A glutamate, the first of four consecutive acidic residues in a loop, was the landmark of this site on an acyl carrier protein from Bacteroidota. The binder was an antibody Fv, with its heavy chain (HC) and light chain (LC) each numbered sequentially. All structures and binding effects described here were predicted by computation, not measured.

Target: MKEELLYKIAEILEEDEITIEDELNGFDEWDSLTGLSIIALVDSEYNKTLSNEQIKQFVTVGDLVAFILE

Starting Fv: VH: EVQLVESGGGLVQPGGSLRLSCAASGFTSGSSKMNWVRQAPGKGLEWVSYIKVRSGKTYYADSVKGRFTISRDNAKNSLYLQMNSLRAEDTAVYYCARNEYVIVDLIVFSIIKYWGQGTLVTVSS VL: DIVMTQSPLSLPVTPGEPASISCRSSQSLLLSTGYNRLDWYLQKPGQSPQLLIYLASNRASGVPDRFSGSGSGTDFTLKISRVEAEDVGVYYCMQSLGLPTFGQGTRLEIK

Backbone model:
């Protein structure tokens, strides 16, 4: 579950490596378009609603993963 | 089941152009990049170019910058290499290569894993 | 550009004996994660390259455990504990810290 989610986040961000300790704002590809892709992923595959306001509050990849999997 | 199949190689004169294609099939997981890698006869491997699958950003080795253009057709899951202003030193087998994600200690890495069989380009008078 | 240097360039080996191939990079390949952006490929005669080792020490799926990789920073080694006839081919190290670059290759031959 956690590994599968990390895999999908890496696909969206197109990074060569991603860890749970990485800060989201440190990725060049972290923007409103990739944020919308994350929201769509969470809704379609994890059956959760994630708002634009919530996504902006996450600091690390780990914060995002913890919210999605709780 | 996974396949990468290159095509479009052939004999061409210096200064000419050629377009290579690579068809991908059987892949069920995503990839970050698709690459062209070449190998001149009797020589080692030389990376040529990659394209990021989602963003479409392109990167080139200095030896081909301005002459080669990598592109991708999303609908056909196909990779292309447009080669212009060809030179004798461009003579090589051209491989299509695809990255795959791996996970180690909860870290995701992108690595080049899958290779096609190659297509030969010969640039000669 | 990151220059990758392999030695030896030619490696004749008696079947059943160990083999060792060295790869050196012009700058460190070590990530802050502790992993190294160094991969090994084997190209058997008449075939395409195939992945053997990724991130310096991880065997790719289907690769026999007689292959092992080690090293960190700028110095890396591929070892084959007991060479078999099917191991013949050219071995390449590759860095992917920057735009990919390969070593010159090490040709392994049985003799």
């Amino acid at each position: 579950m956690k590994e599968e989610l990390l895999y999908k986040i890496a696909e969206i961000l197109e990074e060569d490596e991603i860890t749970i300790e990485d800060e989201l704002n440190g990725f060049d590809e972290w923007d409103s378009l990739t944020g919308l892709s994350i929201i769509a992923l969470v809704d379609s595959e994890y059956n959760k609603t994630l708002s634009n306001e919530q996504i902006k509050q996450f600091v690390t990849v780990g914060d995002l993963v913890a919210f999605i999997l709780e | 089941e996974v396949q990468l199949v290159e095509s479009g190689g052939g004999l061409v004169q210096p200064g000419g152009s050629l377009r290579l294609s690579c068809a991908a099939s059987g892949f069920t997981s995503g990839s970050s990049k698709m690459n062209w890698v070449r190998q001149a006869p009797g020589k080692g491997l030389e990376w040529v170019s990659y394209i990021k699958v989602r963003s479409g950003k392109t990167y080139y080795a200095d030896s081909v910058k301005g002459r080669f253009t990598i592109s991708r057709d999303n609908a056909k899951n196909s990779l292309y290499l447009q080669m212009n202003s060809l030179r004798a030193e461009d003579t090589a087998v051209y491989y299509c290569a695809r990255n795959e994600y791996v996970i180690v200690d909860l870290i995701v890495f992108s690595i080049i894993k899958y290779w096609g069989q190659g297509t030969l380009v010969t640039v000669s008078s | 550009d990151i220059v990758m240097t392999q030695s030896p360039l030619s490696l004749p080996v008696t079947p059943g004996e160990p083999a060792s191939i060295s790869c050196r990079s012009s700058q460190s390949l070590l990530l802050s994660t502790g992993y190294n952006r160094l991969d090994w490929y084997l190209q058997k005669p008449g075939q395409s390259p195939q992945l053997l080792i990724y991130l310096a020490s991880n065997r790719a799926s289907g690769v026999p455990d007689r292959f092992s990789g080690s090293g960190s920073g700028t110095d890396f080694t591929l070892k084959i504990s007991r060479v078999e006839a099917e191991d013949v081919g050219v071995y390449y190290c590759m860095q992917s810290l920057g735009l990919p670059t390969f070593g010159q290759g090490t040709r392994l031959e049985i003799k």

That glutamate, target Glu14, was held by CDR-H2. CDR-H3 lay along the preceding helix and reached target Asp16 and Glu17, which CDR-L1 also met. Each variant was compared with its parent, the best design up to that point.

## Variant 1: HC 54 and 108

The replacements were HC Arg54 to Asp and HC Val108 to Lys. In CDR-H2, the arginine had touched target Ile12 and Glu14 and hydrogen-bonded to Ser37. In CDR-H3, the valine had rested on target Leu6 and Ala10.

The pair was predicted to diminish binding sharply and was dropped. No reliable pose emerged. An acid beside glutamates and a charge against nonpolar residues were both plausible causes.

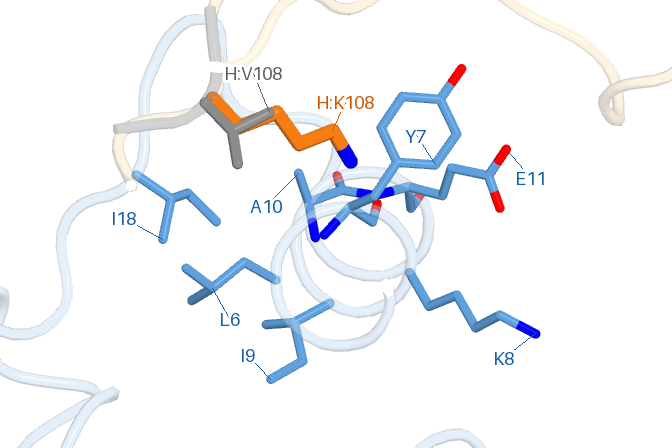
HC Val108 to Lys, overlaid on the parent's pose near target Leu6, Ala10 and Ile18, with the old side chain gray, the new one orange and target residues blue. The close-ups each come from a single predicted structure, whose polar contacts are dashed; the discussion ignores those that don't recur across predictions.

## Variant 2: HC 107 and LC 37

HC Ile107 to Leu altered a CDR-H3 contact with target Thr19. LC Arg37 to Lys altered a CDR-L1 residue that bonded to the target's Asp16 backbone and formed a salt bridge with Glu17.

Though conservative, the changes were computed to be very unfavorable, and the parent stayed. The complex could not be placed confidently. Lysine may have lacked arginine's reach and multiple hydrogen-bond donors.

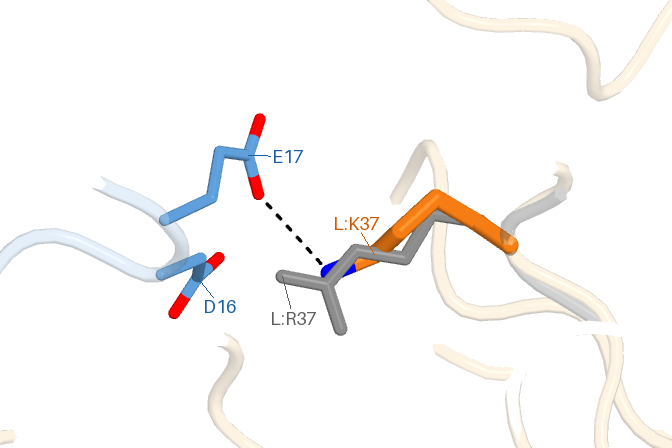
LC Arg37 to Lys beside target Asp16 and Glu17.

## Variant 3: HC 53 and LC 31

HC Val53 to Leu came with LC Leu31 to Ser. The valine's backbone had bonded to target Glu14, while the leucine had leaned against Glu17.

This variant was predicted to boost binding and became the parent. HC Leu53 kept the backbone bond, and LC Ser31 and Thr33 both hydrogen-bonded to target Glu17. Hydroxyls may have suited that carboxylate better than hydrocarbon did.

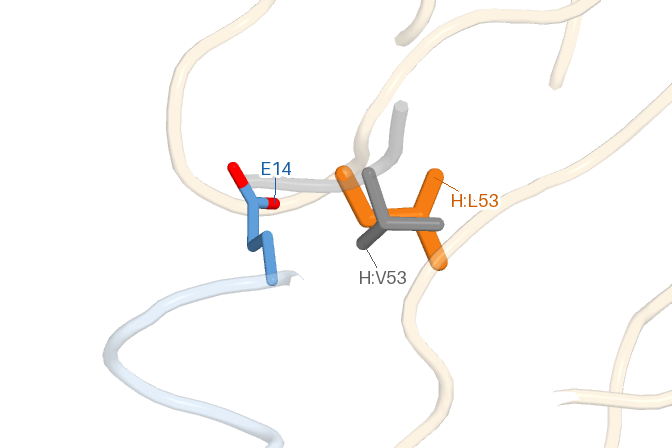
HC Val53 to Leu beside target Glu14.

## Variant 4: HC 33 and 108

HC Lys33 to Tyr removed a CDR-H1 salt bridge to target Asp16, and HC Val108 to Trp enlarged the residue over Leu6 and Ala10.

The combination was computed to be unfavorable and was discarded. The tyrosine hydrogen-bonded to target Glu14 and Asp16, while the tryptophan left Ala10 for Glu3, Leu6 and Tyr7. Its ring was perhaps too large for the valine's niche.

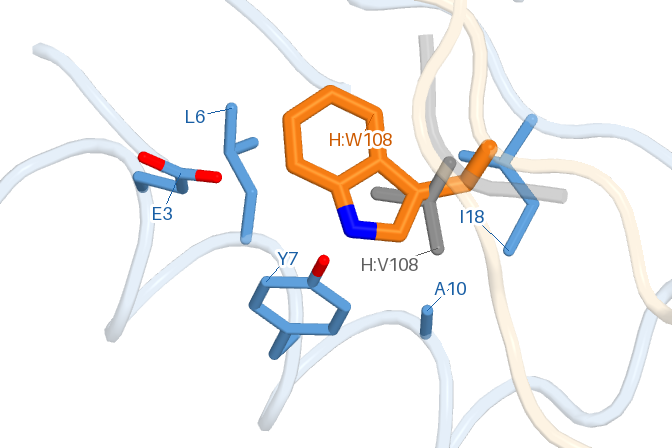
HC Val108 to Trp among target Glu3, Leu6, Tyr7, Ala10 and Ile18.

## Variant 5: HC 53 and 101

HC Leu53 to Asp, at the backbone link to target Glu14, accompanied HC Tyr101 to Gln. This CDR-H3 tyrosine had covered target Tyr7, Ala10 and Glu11 and bonded to the Ala10 backbone.

Binding was predicted to diminish greatly, so neither was kept. The Fv adopted another pose, with HC Asp53 bonding to target Asp28 and the glutamine grazing Asp31 and Leu33. Losing the ring may have unmoored it from the helix.

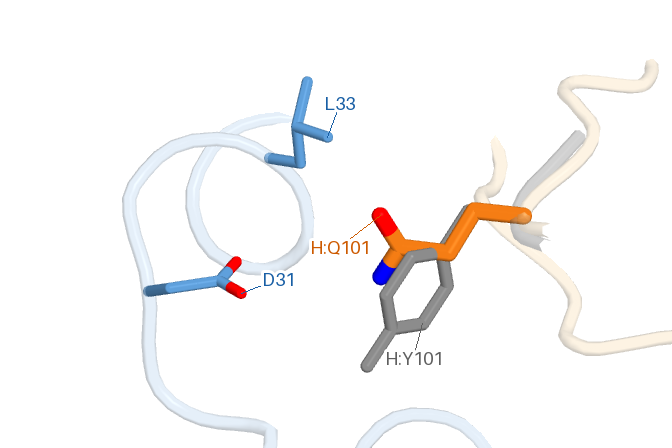
HC Tyr101 to Gln near target Asp31 and Leu33, with the parent overlaid on the new pose.

## Variant 6: HC 54 and 103, LC 96

HC Arg54 to Asp, beside target Ile12 and Glu14, was combined with HC Ile103 to Tyr and LC Ser96 to Tyr. The isoleucine had contacted target Glu3 and Tyr7; the CDR-L3 serine had only brushed Asp16.

The set was computed to be strongly unfavorable and was rejected. HC Tyr103 added contact with target Leu6, and LC Tyr96 found no lasting partner. HC Asp54 sat close to target Glu11 and Glu14, suggesting charge repulsion.

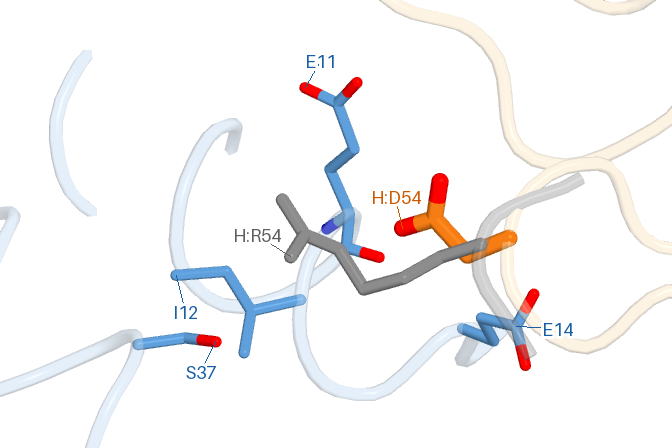
HC Arg54 to Asp among target Glu11, Ile12, Glu14 and Ser37.

## Variant 7: HC 31 and 102

HC Ser31 to Phe and HC Val102 to Ala changed residues that skimmed target Glu11 and Tyr7, respectively.

Predicted binding was essentially unchanged, and the parent remained. Both new side chains stayed peripheral, which probably explained the tolerance.

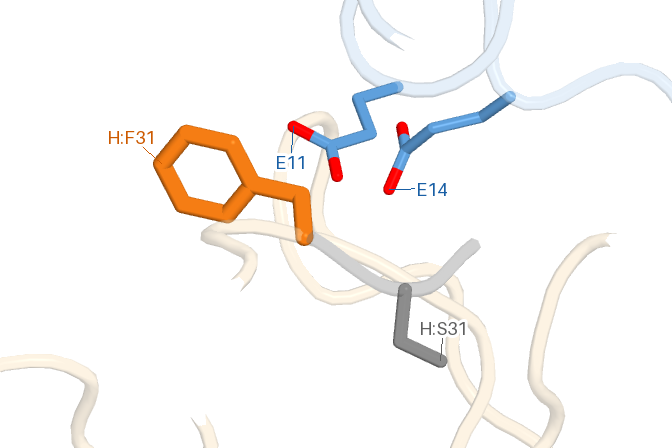
HC Ser31 to Phe near target Glu11 and Glu14, with the parent overlaid on the new pose.

## Variant 8: HC 53 and 106

HC Leu53 to Asp, by target Glu14, was paired with HC Leu106 to Pro, whose leucine had touched target Glu3.

The result was computed to be highly unfavorable and was set aside. No dependable pose was found. Proline, which restricts the backbone, may have distorted CDR-H3.

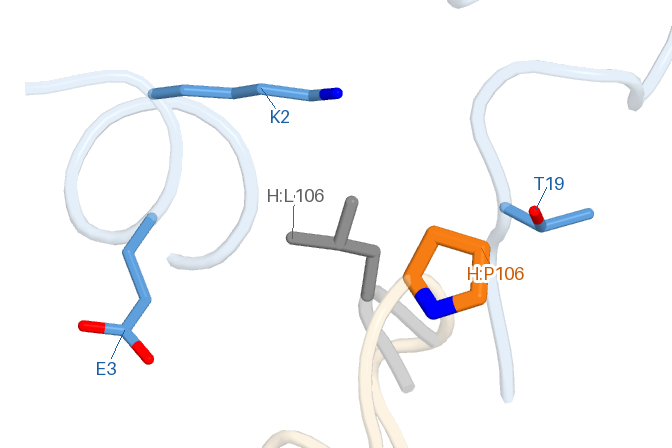
HC Leu106 to Pro near target Lys2, Glu3 and Thr19.

## Variant 9: HC 30 and 53

HC Gly30 to Tyr added a ring where CDR-H1 had scarcely reached target Glu11. HC Leu53 to Asp again changed the backbone partner of Glu14.

Together they were predicted to boost binding, giving a new parent. The tyrosine spread over target Tyr7, Lys8 and Glu11, and the HC Ser31 backbone bonded to Glu11. Covering more helix was the likely benefit. HC Asp53 kept its backbone bond, so aspartate alone was unlikely to explain variants 5 and 8.

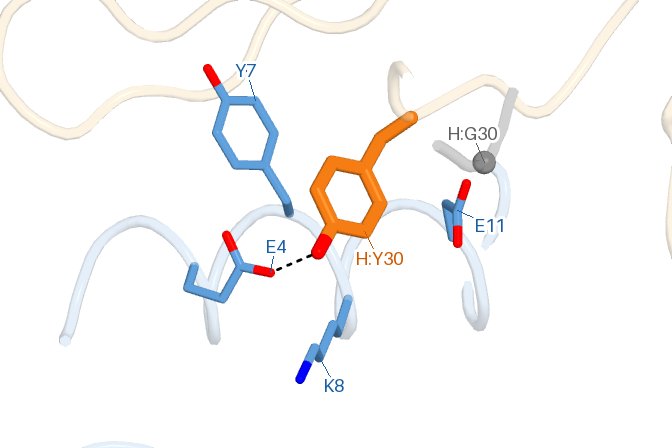
HC Gly30 to Tyr against target Glu4, Tyr7, Lys8 and Glu11.

## Variant 10: HC 32 and 53, LC 37

HC Ser32 to Asp and HC Asp53 to Asn changed two neighbors of target Glu14. LC Arg37 to Met changed the partner of Asp16 and Glu17.

These were computed to be unfavorable and went no further. HC Asn53 retained the backbone bond, but HC Asp32 approached the like charge of target Asp16, and methionine lost the arginine's polar contacts. Either electrostatic change could have been responsible.

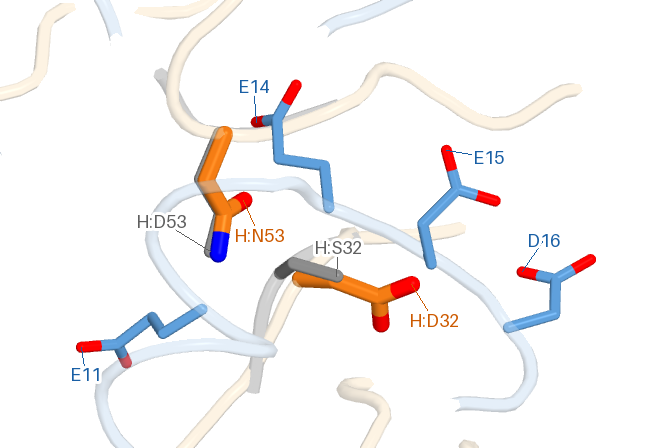
HC Ser32 to Asp and Asp53 to Asn near target Glu11, Glu14, Glu15 and Asp16.

## Variant 11: HC 55 and 107

The replacements were HC Ser55 to Arg and HC Ile107 to Tyr. The serine had bonded to target Glu14 through both backbone and hydroxyl; the isoleucine had touched Thr19.

They were predicted to diminish binding markedly, leaving the parent in place. HC Tyr107 still met target Thr19, and the arginine formed salt bridges with Glu29 and Asp31. However, the hydroxyl bond disappeared and HC Tyr30 left target Tyr7 and Lys8, losses that apparently outweighed the new ion pairs.

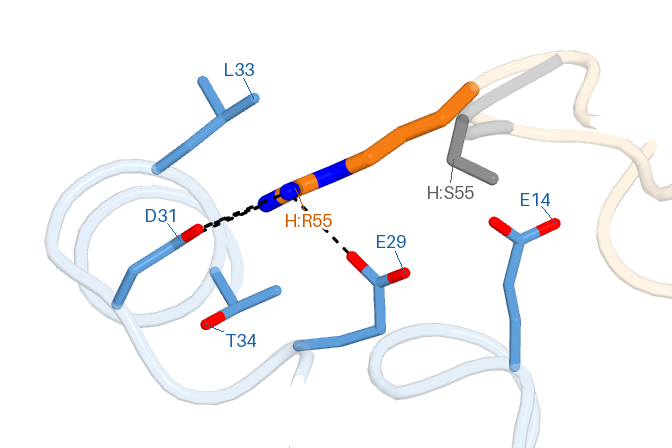
HC Ser55 to Arg among target Glu14, Glu29, Asp31, Leu33 and Thr34.

## Variant 12: HC 31, 53 and 109

HC Ser31 to Lys, Asp53 to Asn and Phe109 to Lys replaced residues contacting target Glu11, Glu14 and Glu17, respectively.

The trio was computed to be very unfavorable and was abandoned. HC Lys109 gained a salt bridge to target Glu17, but position 31 lost its backbone bond and HC Tyr30 lost its helix contacts. Added positive charge seemingly could not compensate for a displaced CDR-H1.

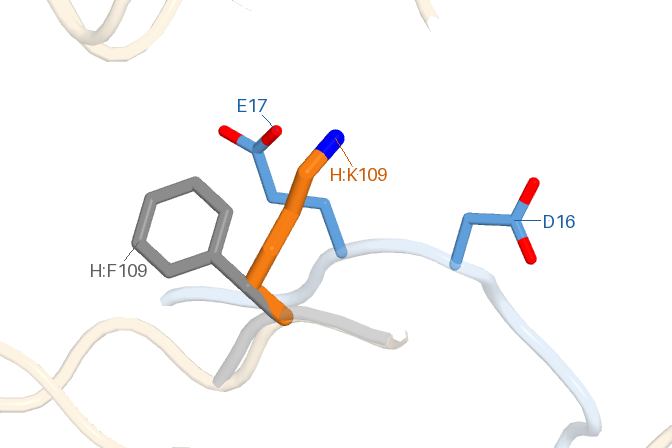
HC Phe109 to Lys beside target Asp16 and Glu17.

## Variant 13: HC 29, 53 and 110

HC Ser29 to Gly and Asp53 to Leu accompanied HC Ser110 to Asn. Position 29 had grazed target Glu11, while 53 and 110 had made backbone bonds to Glu14 and Asp16.

A boost in binding was predicted, and all three were carried forward. The glycine made no stable contact, the leucine kept its backbone bond, and the asparagine added a hydrogen bond to target Asp16. That bond, or removing an acid near Glu14, may have helped.

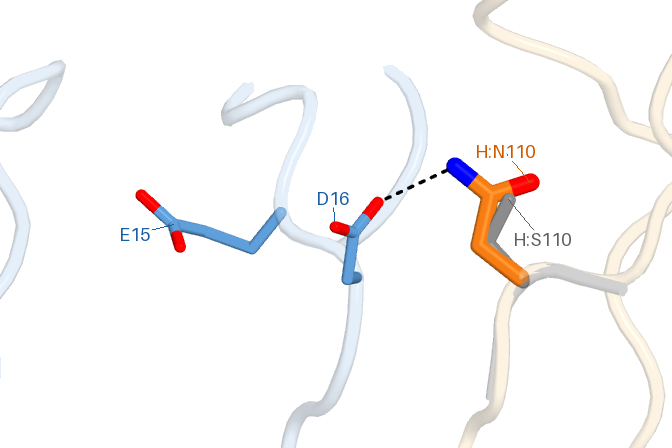
HC Ser110 to Asn beside target Glu15 and Asp16.

## Variant 14: HC 53 and 110, LC 31

HC Leu53 to Val, HC Asn110 to Ser and LC Ser31 to Leu restored starting residues at positions bonded to target Glu14, Asp16 and Glu17.

The computed effect was neutral, and the parent stood. The side-chain bonds to target Asp16 and Glu17 vanished while the backbone bonds persisted, suggesting that those extra bonds mattered little here.

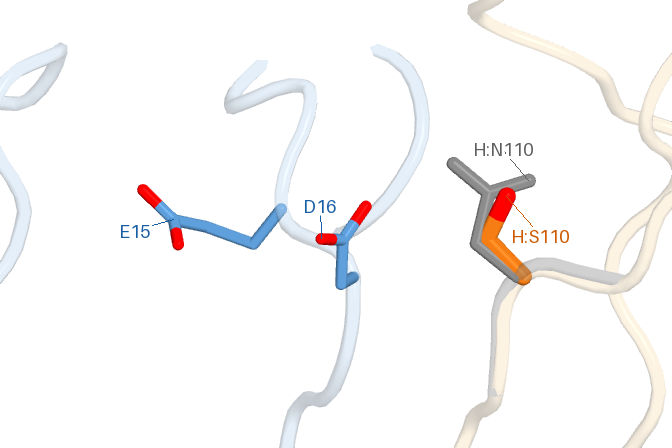
HC Asn110 to Ser beside target Glu15 and Asp16.

## Variant 15: HC 108 and LC 37

HC Val108 to Leu lengthened the side chain over target Leu6 and Ala10. LC Arg37 to Ile replaced the partner of Asp16 and Glu17.

This pair was predicted to diminish binding and was not retained. The leucine traded target Ala10 for Tyr7, and the isoleucine made only glancing contact with Glu17. Poorer fit, the lost salt bridge, or both could have contributed.

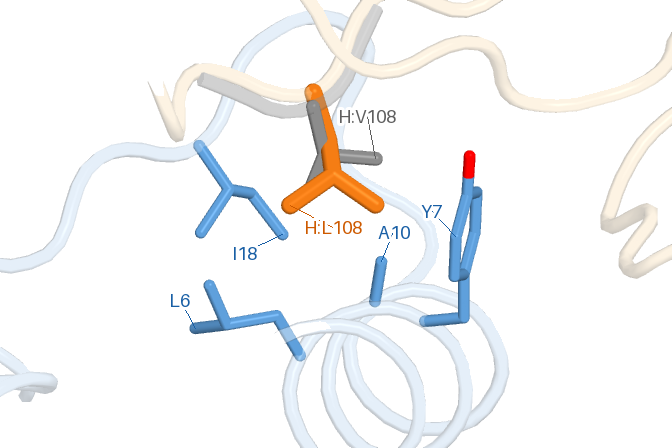
HC Val108 to Leu among target Leu6, Tyr7, Ala10 and Ile18.

## Variant 16: HC 30, 32 and 55

HC Tyr30 to Phe removed a hydroxyl from a residue now bonded to target Glu4 and lying along the helix. HC Ser32 to Arg and Ser55 to Arg replaced two contacts with Glu14.

The changes were computed to be unfavorable, so the parent was kept. HC Arg32 paired with target Glu11, and HC Arg55 with Glu29 and Asp31, but the phenylalanine lost steady contact. The missing hydroxyl or crowding by the arginines may have dislodged it.

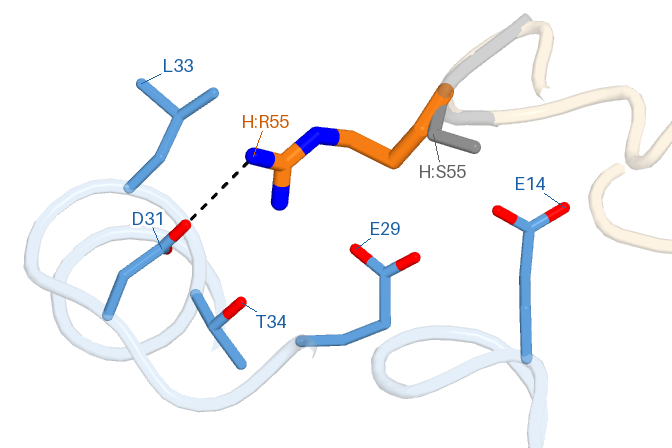
HC Ser55 to Arg near target Glu14, Glu29, Asp31, Leu33 and Thr34.

## Variant 17: HC 33 and LC 31

HC Lys33 to Thr removed the salt bridge to target Asp16, and LC Ser31 to Ile removed a hydrogen bond to Glu17.

Little difference in binding was predicted, and the parent continued. The threonine made no lasting contact, while the isoleucine rested against target Glu17. HC Lys52 took over the Asp16 salt bridge, probably cushioning the loss.

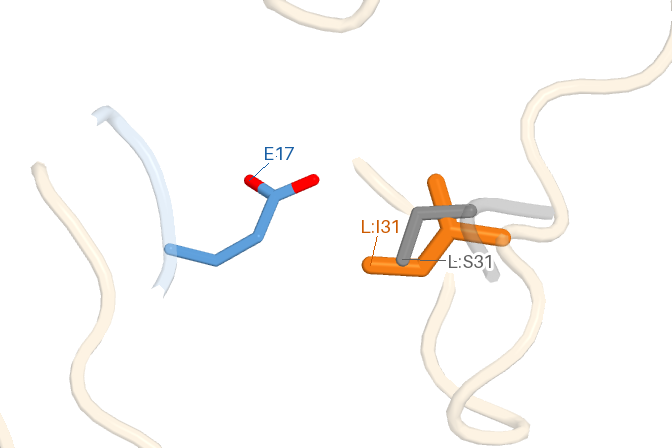
LC Ser31 to Ile beside target Glu17.

## Variant 18: HC 31 and 54, LC 31

HC Ser31 to Glu, HC Arg54 to Tyr and LC Ser31 to Gly replaced the respective partners of target Glu11, of Ile12 and Glu14, and of Glu17.

This variant was computed to be strongly unfavorable and was rejected. The tyrosine preserved the arginine's contacts and bonded to target Ser37, but both residues numbered 31 lost their hydrogen bonds. Removing a positive charge and adding a negative one probably suited this acidic surface poorly.

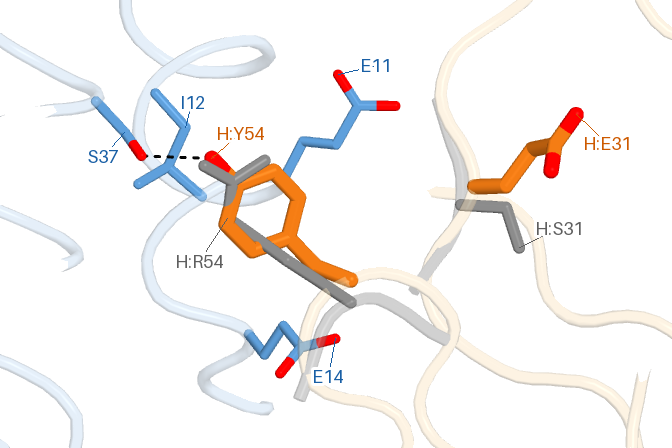
HC Arg54 to Tyr and Ser31 to Glu near target Glu11, Ile12, Glu14 and Ser37.

## What the target favored

The best design was variant 13, with a confidently modelled interface and far better predicted binding than the start. It carried HC Gly29, Tyr30, Leu53 and Asn110, plus LC Ser31.

Final Fv: VH: EVQLVESGGGLVQPGGSLRLSCAASGFTGYSSKMNWVRQAPGKGLEWVSYIKLRSGKTYYADSVKGRFTISRDNAKNSLYLQMNSLRAEDTAVYYCARNEYVIVDLIVFNIIKYWGQGTLVTVSS VL: DIVMTQSPLSLPVTPGEPASISCRSSQSLLSSTGYNRLDWYLQKPGQSPQLLIYLASNRASGVPDRFSGSGSGTDFTLKISRVEAEDVGVYYCMQSLGLPTFGQGTRLEIK

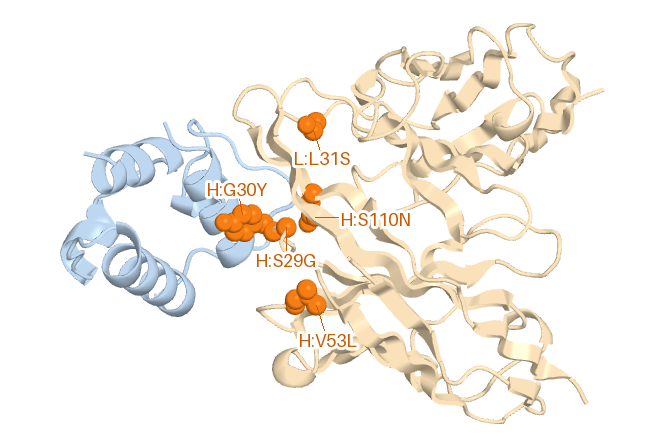
The final complex, with the target pale blue, the binder pale orange and side chains differing from the start as orange spheres.

Because replacements always came in groups, individual preferences remained inferences. On the target's helix, the predictions favored tyrosines at HC 30 and 101 and a compact valine at HC 108, over Leu6 and Ala10. Around the acidic loop, they favored arginines at HC 54 and LC 37, serine at HC 55, and a lysine within reach of target Asp16. Backbone bonds from HC 53–55 to target Glu14, HC 110 to Asp16 and HC 108 to Ile18 framed the interface, while the side chains at HC 53, HC 110 and LC 31 had some latitude.

The predictions argued against acids at HC 32 or 54, larger residues at HC 108, proline at HC 106, and new salt bridges gained at the expense of HC Tyr30's hold on the helix.